# Changes to an antibody Fv against a WGR domain-containing protein

The target was a WGR domain-containing protein from Micromonosporaceae: MGRVEHWFNRSYRAGRRDVYLLRTPTGWQVVGREGGSGGREVTYYFDDEAEARRMVQAMKDAVPAHLGNWALMPQPPGR

The starting Fv (chains H: and L:, each numbered sequentially, with target residues left unprefixed) was: VH: EVQLVESGGGLVQPGGSLRLSCAASGFTLSSDVMSWVRQAPGKGLEWVSLILEGGSRTYYADSVKGRFTISRDNSKNTLYLQMNSLRAEDTAVYYCARNKLLFLGFLLAVWGQGTLVTVSS VL: DIQMTQSPSSLSASVGDRVTITCQASQDLSKSLNWYQQKPGKAPKLLIYDADTLETGVPSRFSGSGSGTDFTFTISSLQPEDIATYYCQQDNNGIMTFGQGTKVEIK

All structures and binding effects here are computed predictions that would need confirming at the bench.

## Variant 1: H:L104T and L:G94A

With H:L104T and L:G94A, the binder was predicted to grip the target far worse than the starting design. In CDR-H3, H:L104 had rested against E34, R40 and V42, with a backbone hydrogen bond to R40, while L:G94 in CDR-L3 had only grazed Y44. No reliable binding arrangement emerged for the variant. The shorter, more polar threonine may have sacrificed packing, but either change could have been responsible. Neither was kept.

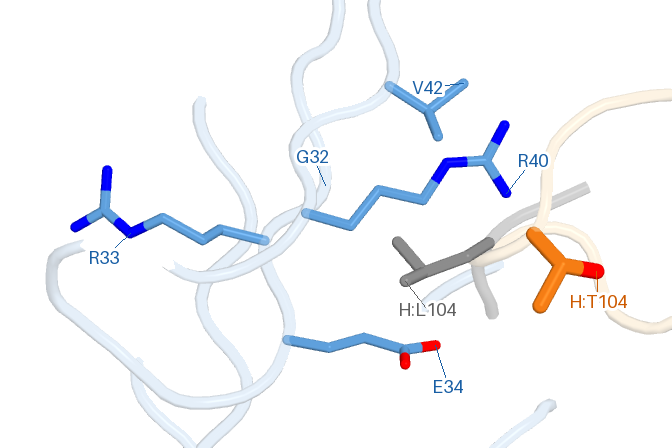
H:L104T is shown near G32, R33, E34, R40 and V42, with the old side chain gray, the new one orange and target residues blue. Dashes in these pictures mark polar contacts in a single prediction; the text counts only contacts that most of the models share.

## Variant 2: L:N92W and L:N93F

Under L:N92W and L:N93F, predicted affinity went down. In CDR-L3, L:N92 had brushed R40, while L:N93 had contacted V42 and hydrogen-bonded to the T43 backbone. Phenylalanine cannot make a side-chain hydrogen bond, and two large rings may have crowded the loop, though the variant could not be placed on the target with any certainty. The starting design stayed.

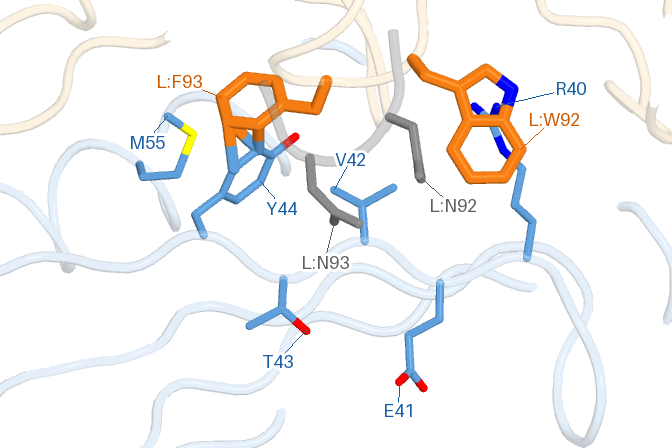
L:N92W and L:N93F are shown with target residues R40 through Y44 and M55.

## Variant 3: H:E53M and L:S30G

Bearing H:E53M and L:S30G, the binder was predicted to bind more strongly. H:E53 in CDR-H2 had scarcely reached E51 and R54, whereas methionine settled against R54 and M55 on the target helix. In CDR-L1, glycine gave up serine's hydrogen bond to E34 and most of its contact with R40. Elsewhere, H:L52 picked up Y44 and H:L104 picked up G32. Replacing an acid near E51 with a flexible nonpolar chain plausibly helped. Both changes were carried forward.

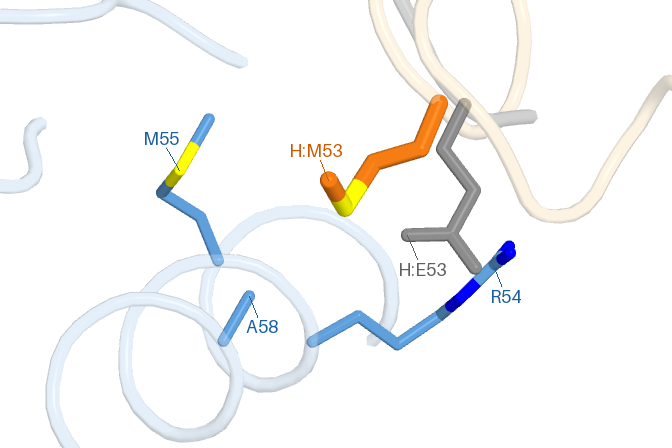
H:E53M is shown beside target residues R54, M55 and A58.

## Variant 4: H:S31Y

With H:S31Y, the modelled grip was about the same as for the best design so far. This CDR-H1 serine had made no lasting contact, and tyrosine reached over to lie against R54. The extra contact brought no clear benefit, so serine stayed.

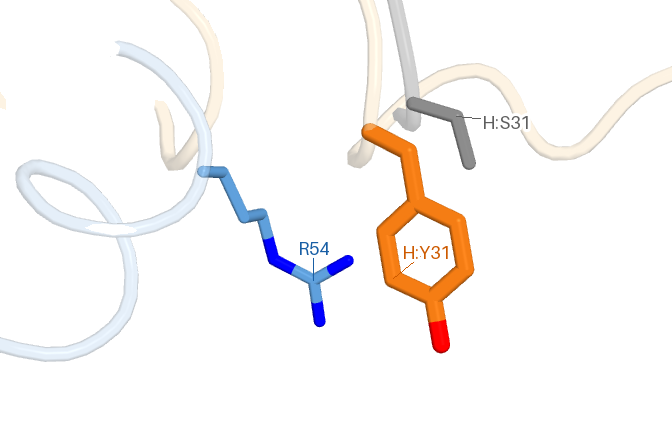
H:S31Y is shown beside target residue R54.

## Variant 5: L:G30D

Under L:G30D, computed affinity held steady. Glycine had only skimmed R40, and aspartate put a negative charge near the similarly charged E34. Meanwhile, H:F103 gained contact with E34. Any repulsion was apparently mild or offset, and the change was dropped.

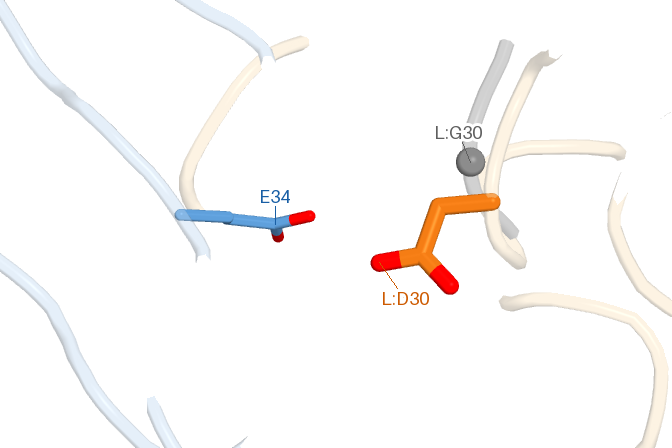
L:G30D is shown beside target residue E34.

## Variant 6: H:S30A and H:S31N

Bearing H:S30A and H:S31N, the binder had essentially unchanged predicted strength. Neither CDR-H1 serine had engaged the target consistently, and their replacements only brushed R54, although H:M53 added contact with F46. These positions seemed too peripheral to matter much, and both serines remained.

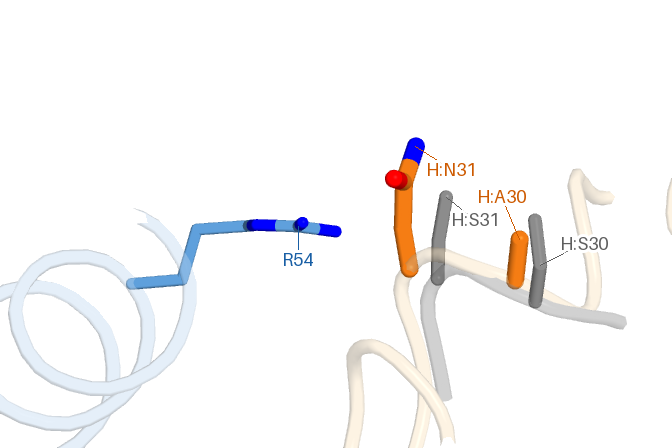
H:S30A and H:S31N are shown with target residue R54.

## Variant 7: H:Y59N and L:L29I

With H:Y59N and L:L29I, the binder was expected to grip about as well as before. H:Y59 in CDR-H2 had lightly touched Y44 and Y45, and asparagine held no stable contact. Either side chain at L:29 in CDR-L1 just reached R40. The hydrogen bond from L:D91 to Y44 also disappeared at no evident cost. Neither change was adopted.

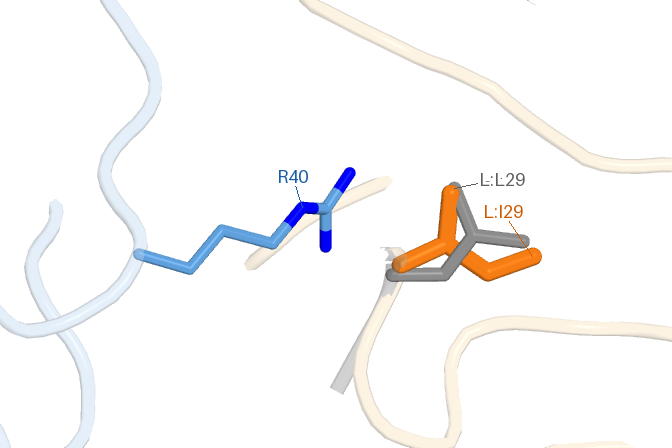
L:L29I is shown beside target residue R40.

## Variant 8: L:S32L

Under L:S32L, predicted affinity went up. This CDR-L1 serine had hydrogen-bonded to R40, which leucine merely grazed, and the bond from L:D91 to Y44 was lost too. The one gain was contact between H:L101 in CDR-H3 and A62. Exposed hydrogen bonds often contribute little because water competes for them, and leucine may have helped seat CDR-H3, but the contacts did not fully explain the improvement. The change was kept.

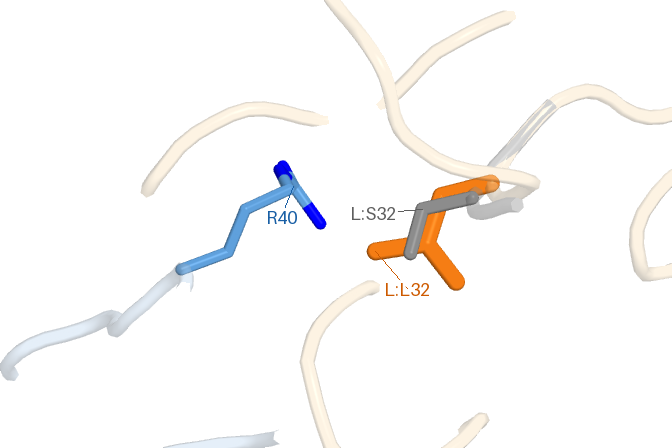
L:S32L is shown beside target residue R40.

## Variant 9: H:S31Y and L:I95V

Bearing H:S31Y and L:I95V, the binder was computed to bind with much the same strength. Tyrosine again supplied a contact with R54 that serine lacked, and H:L104 gained E41. Neither isoleucine nor valine at L:95 in CDR-L3 engaged the target steadily. The best design so far stood.

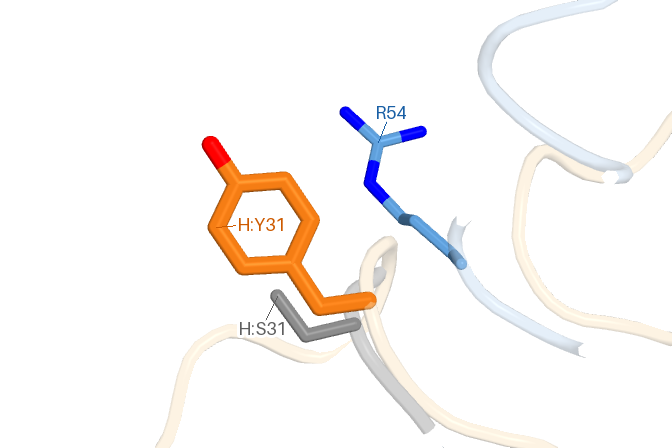
H:S31Y is shown with target residue R54.

## Variant 10: H:S56G and H:F103L

With H:S56G and H:F103L, the predicted grip was far worse. H:F103 in CDR-H3 had nestled among R17, V19, G32, R33, M59, V63 and W70, and leucine retained only R17 and M59. In CDR-H2, glycine lost serine's hydrogen bonds to E51 and the D47 backbone. H:L101 also traded A62 for M55. An underfilled pocket was a likely cause, though the lost bonds could have contributed. Both changes were discarded.

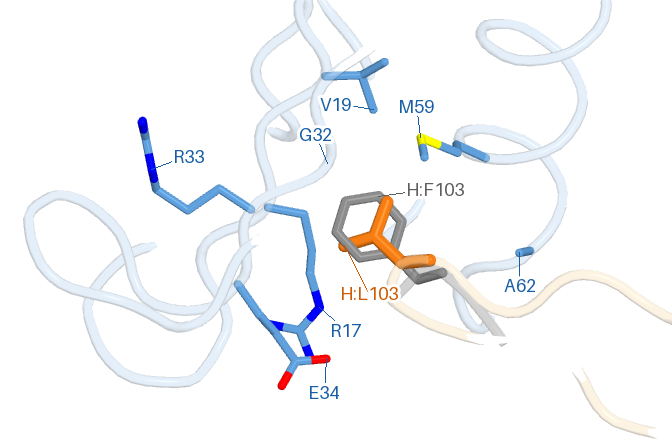
H:F103L is shown among target residues R17, V19, G32, R33, E34, M59 and A62.

## Variant 11: H:L52F and H:R57S

Under H:L52F and H:R57S, both in CDR-H2, modelled affinity rose. Phenylalanine preserved leucine's contacts with Y44 and F46 and extended to M55. Arginine's salt bridge with D47 and contact with Y45 gave way to a serine that lay against F46 and bonded to E51 through its backbone.

The backbones of H:G54, H:G55 and H:S56 also gained hydrogen bonds to E51, while H:S56 let go of D47. A loop that points several backbone NH groups at a carboxylate can hold it well. That, with fuller nonpolar packing, probably outweighed the salt bridge. Both changes were carried forward.

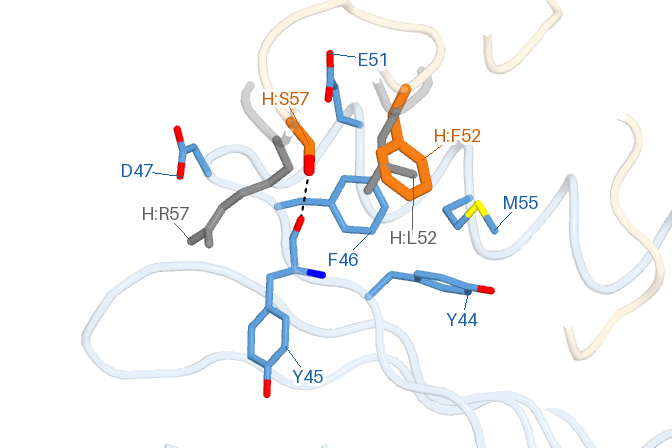
H:L52F and H:R57S are shown with target residues Y44 through D47, E51 and M55.

## Variant 12: H:F103Y and H:L104R

Bearing H:F103Y and H:L104R, the binder was predicted to bind much less strongly. Tyrosine kept most of the pocket contacts and hydrogen-bonded to the D18 and R33 backbones, but lost W70. Arginine formed a salt bridge with E34, yet abandoned leucine's packing against R40, E41 and V42 and brought positive charge close to R40. The new polar bonds may not have repaid the cost of burying a hydroxyl, the repulsion or the lost packing. Neither change was kept.

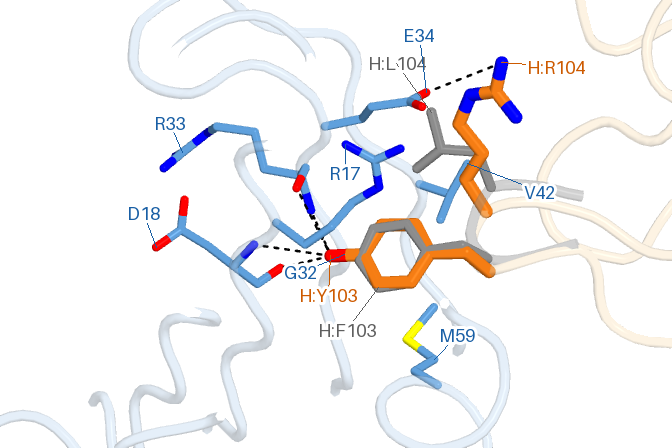
H:F103Y and H:L104R are shown with target residues R17, D18, G32, R33, E34, V42 and M59.

## Variant 13: H:D32Y and H:T58A

With H:D32Y and H:T58A, the binder was computed to grip better. Neither H:32 in CDR-H1 nor H:58 in CDR-H2 made lasting target contact before or after, so the contacts offered no explanation. An indirect effect on loop shape or charge was possible. The pair became part of the best design so far.

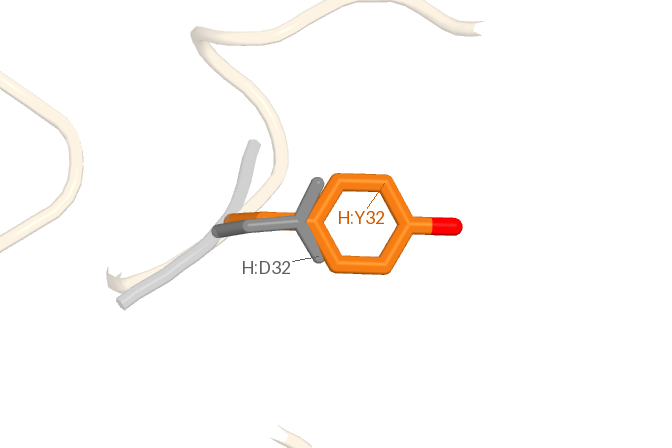
H:D32Y is shown with no target residue near enough to draw.

## Variant 14: H:G55E and H:L101F

Under H:G55E and H:L101F, expected affinity fell. Phenylalanine kept leucine's contacts with M55, A58, M59 and A62 and added Y44. Glutamate preserved the backbone bond from H:55 to E51, but H:M53 and H:G54 lost theirs as the loop formed others, including H:M53 to R54 and H:S57 to E51. An acid beside E51 may have unsettled CDR-H2, or the ring may have fitted the helix less comfortably. The pair was dropped.

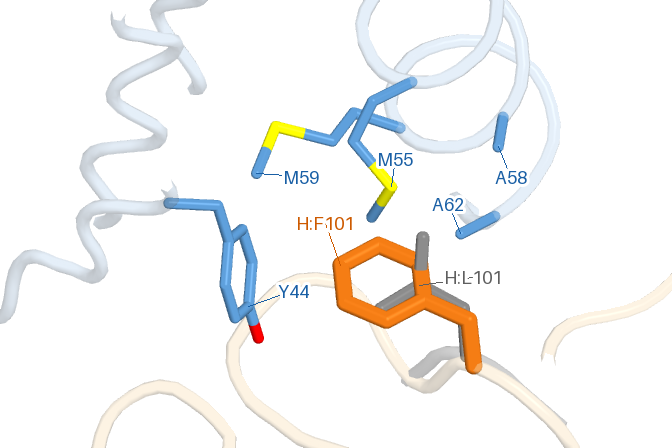
H:L101F is shown with target residues Y44, M55, A58, M59 and A62.

## Variant 15: H:F52Q and L:G94L

Bearing H:F52Q and L:G94L, the binder had far weaker predicted binding. H:F52 had spanned Y44, F46, E51 and M55, whereas glutamine held only F46. CDR-H2 also lost hydrogen bonds to E51 and D48. Leucine at L:94 pressed against Y44, which glycine had hardly reached. A polar amide probably suited this largely nonpolar patch poorly, though losing glycine could also have hurt. Neither change was retained.

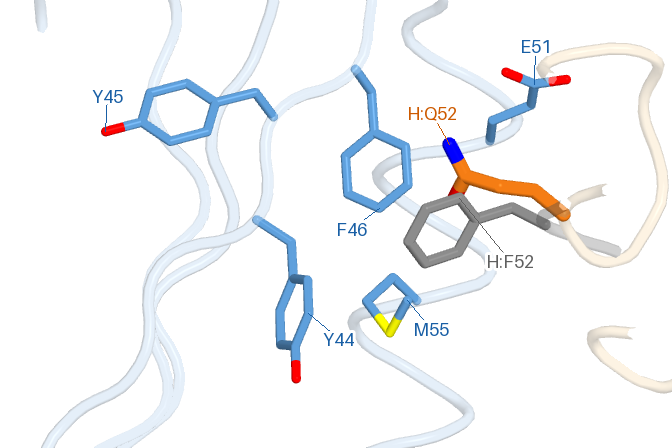
H:F52Q is shown with target residues Y44, Y45, F46, E51 and M55.

## Variant 16: H:S56A and L:G94N

With H:S56A and L:G94N, the modelled grip was much worse. Alanine touched D48 and kept the backbone bond to E51, but lacked the hydroxyl that had bonded to both acids. Asparagine at L:94 found the Y45 backbone, and H:G105 bonded to Y44. However, H:F52 lost Y44 and M55, and H:M53 also left M55. The binder may have shifted, trading valuable packing for less useful bonds. Both changes were set aside.

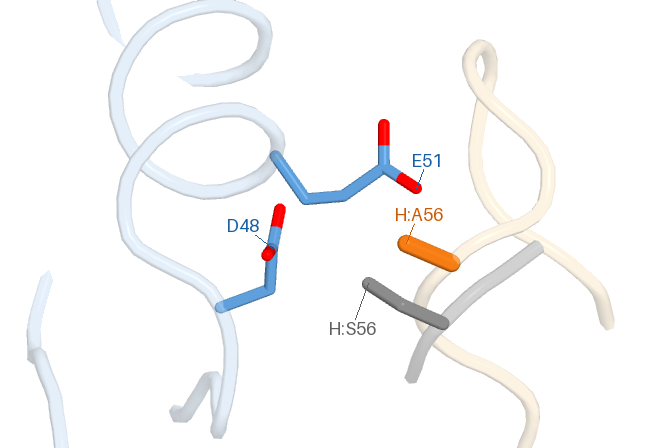
H:S56A is shown beside target residues D48 and E51.

## Variant 17: H:F52L and H:M53E

Under H:F52L and H:M53E, which restored the starting residues, computed affinity dropped sharply. Leucine held Y44 and F46 but missed E51 and M55, and glutamate only skimmed the helix where methionine had rested. The backbone bonds from H:53, H:54 and H:55 to E51 vanished, suggesting that this packing helped position the loop. The reversal was not kept.

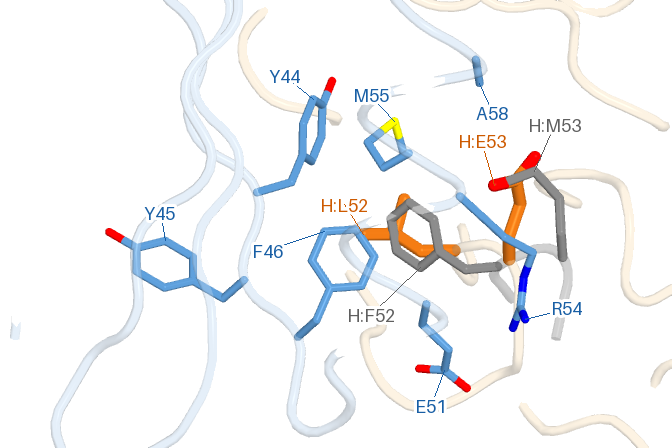
H:F52L and H:M53E are shown with target residues Y44 through F46, E51, R54, M55 and A58.

## Variant 18: H:F52I

Bearing H:F52I, the binder was predicted to bind far less strongly. Isoleucine touched F46 and M55 but lost Y44 and E51. H:M53 and H:G54 lost their backbone bonds to E51, although H:S57 gained bonds there. This lone change showed that H:52 mattered in itself, and suggested that a branched aliphatic chain could not supply the reach of a flat ring. Phenylalanine stayed.

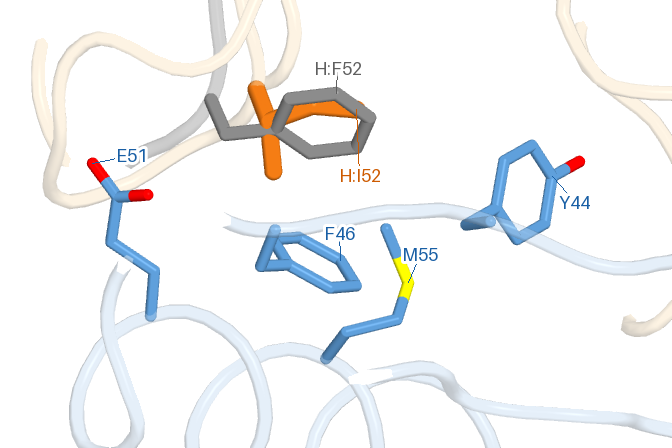
H:F52I is shown with target residues Y44, F46, E51 and M55.

## The final design and what the predictions favored

Variant 13 was the best overall, with far better predicted binding than the start. It carried H:D32Y, H:L52F, H:E53M, H:R57S, H:T58A, L:S30G and L:S32L.

Its sequence was: VH: EVQLVESGGGLVQPGGSLRLSCAASGFTLSSYVMSWVRQAPGKGLEWVSLIFMGGSSAYYADSVKGRFTISRDNSKNTLYLQMNSLRAEDTAVYYCARNKLLFLGFLLAVWGQGTLVTVSS VL: DIQMTQSPSSLSASVGDRVTITCQASQDLGKLLNWYQQKPGKAPKLLIYDADTLETGVPSRFSGSGSGTDFTFTISSLQPEDIATYYCQQDNNGIMTFGQGTKVEIK

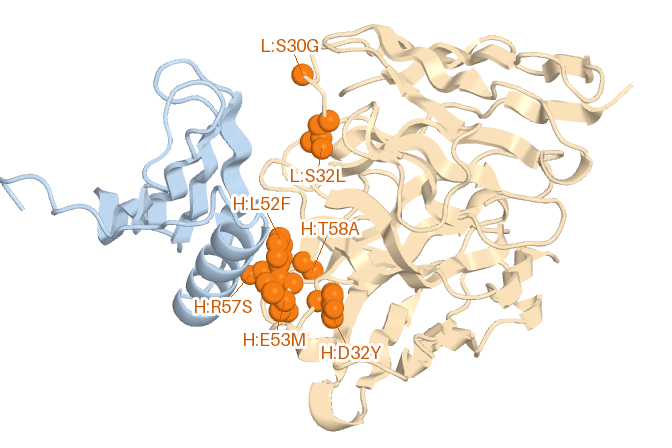
The final complex is shown with the target pale blue, the binder pale orange and side chains that differ from the start as orange spheres.

The predictions favored an interface carried mainly by the heavy chain. In CDR-H2, that meant an aromatic ring at H:52 across Y44, F46 and M55, and a flexible nonpolar chain at H:53 along the helix. Small residues at H:54 through H:57 accompanied a loop wrapped around E51, with the H:S56 hydroxyl bonding to D48 and E51.

In CDR-H3, the favored design had leucine at H:101 against the helix, phenylalanine at H:103 in the pocket lined by V19, M59 and W70, and leucine at H:104 over the strands. H:F106, never varied, covered Y44 and M55. On the light chain, leucine was preferred to serine at L:32, L:N93 bonded to the T43 backbone, and the untested L:D28 paired with R40.

The predictions argued against replacing H:F52. They also disfavored pairs that shrank H:103 or gave it a hydroxyl, made H:104 polar, put an acid at H:53 or H:55, added rings at L:92 and L:93, or replaced L:G94, although none of those effects was isolated. Extra contact from H:30 and H:31 to R54 made little difference, and new hydrogen bonds or salt bridges did not rescue variants that lost central nonpolar packing.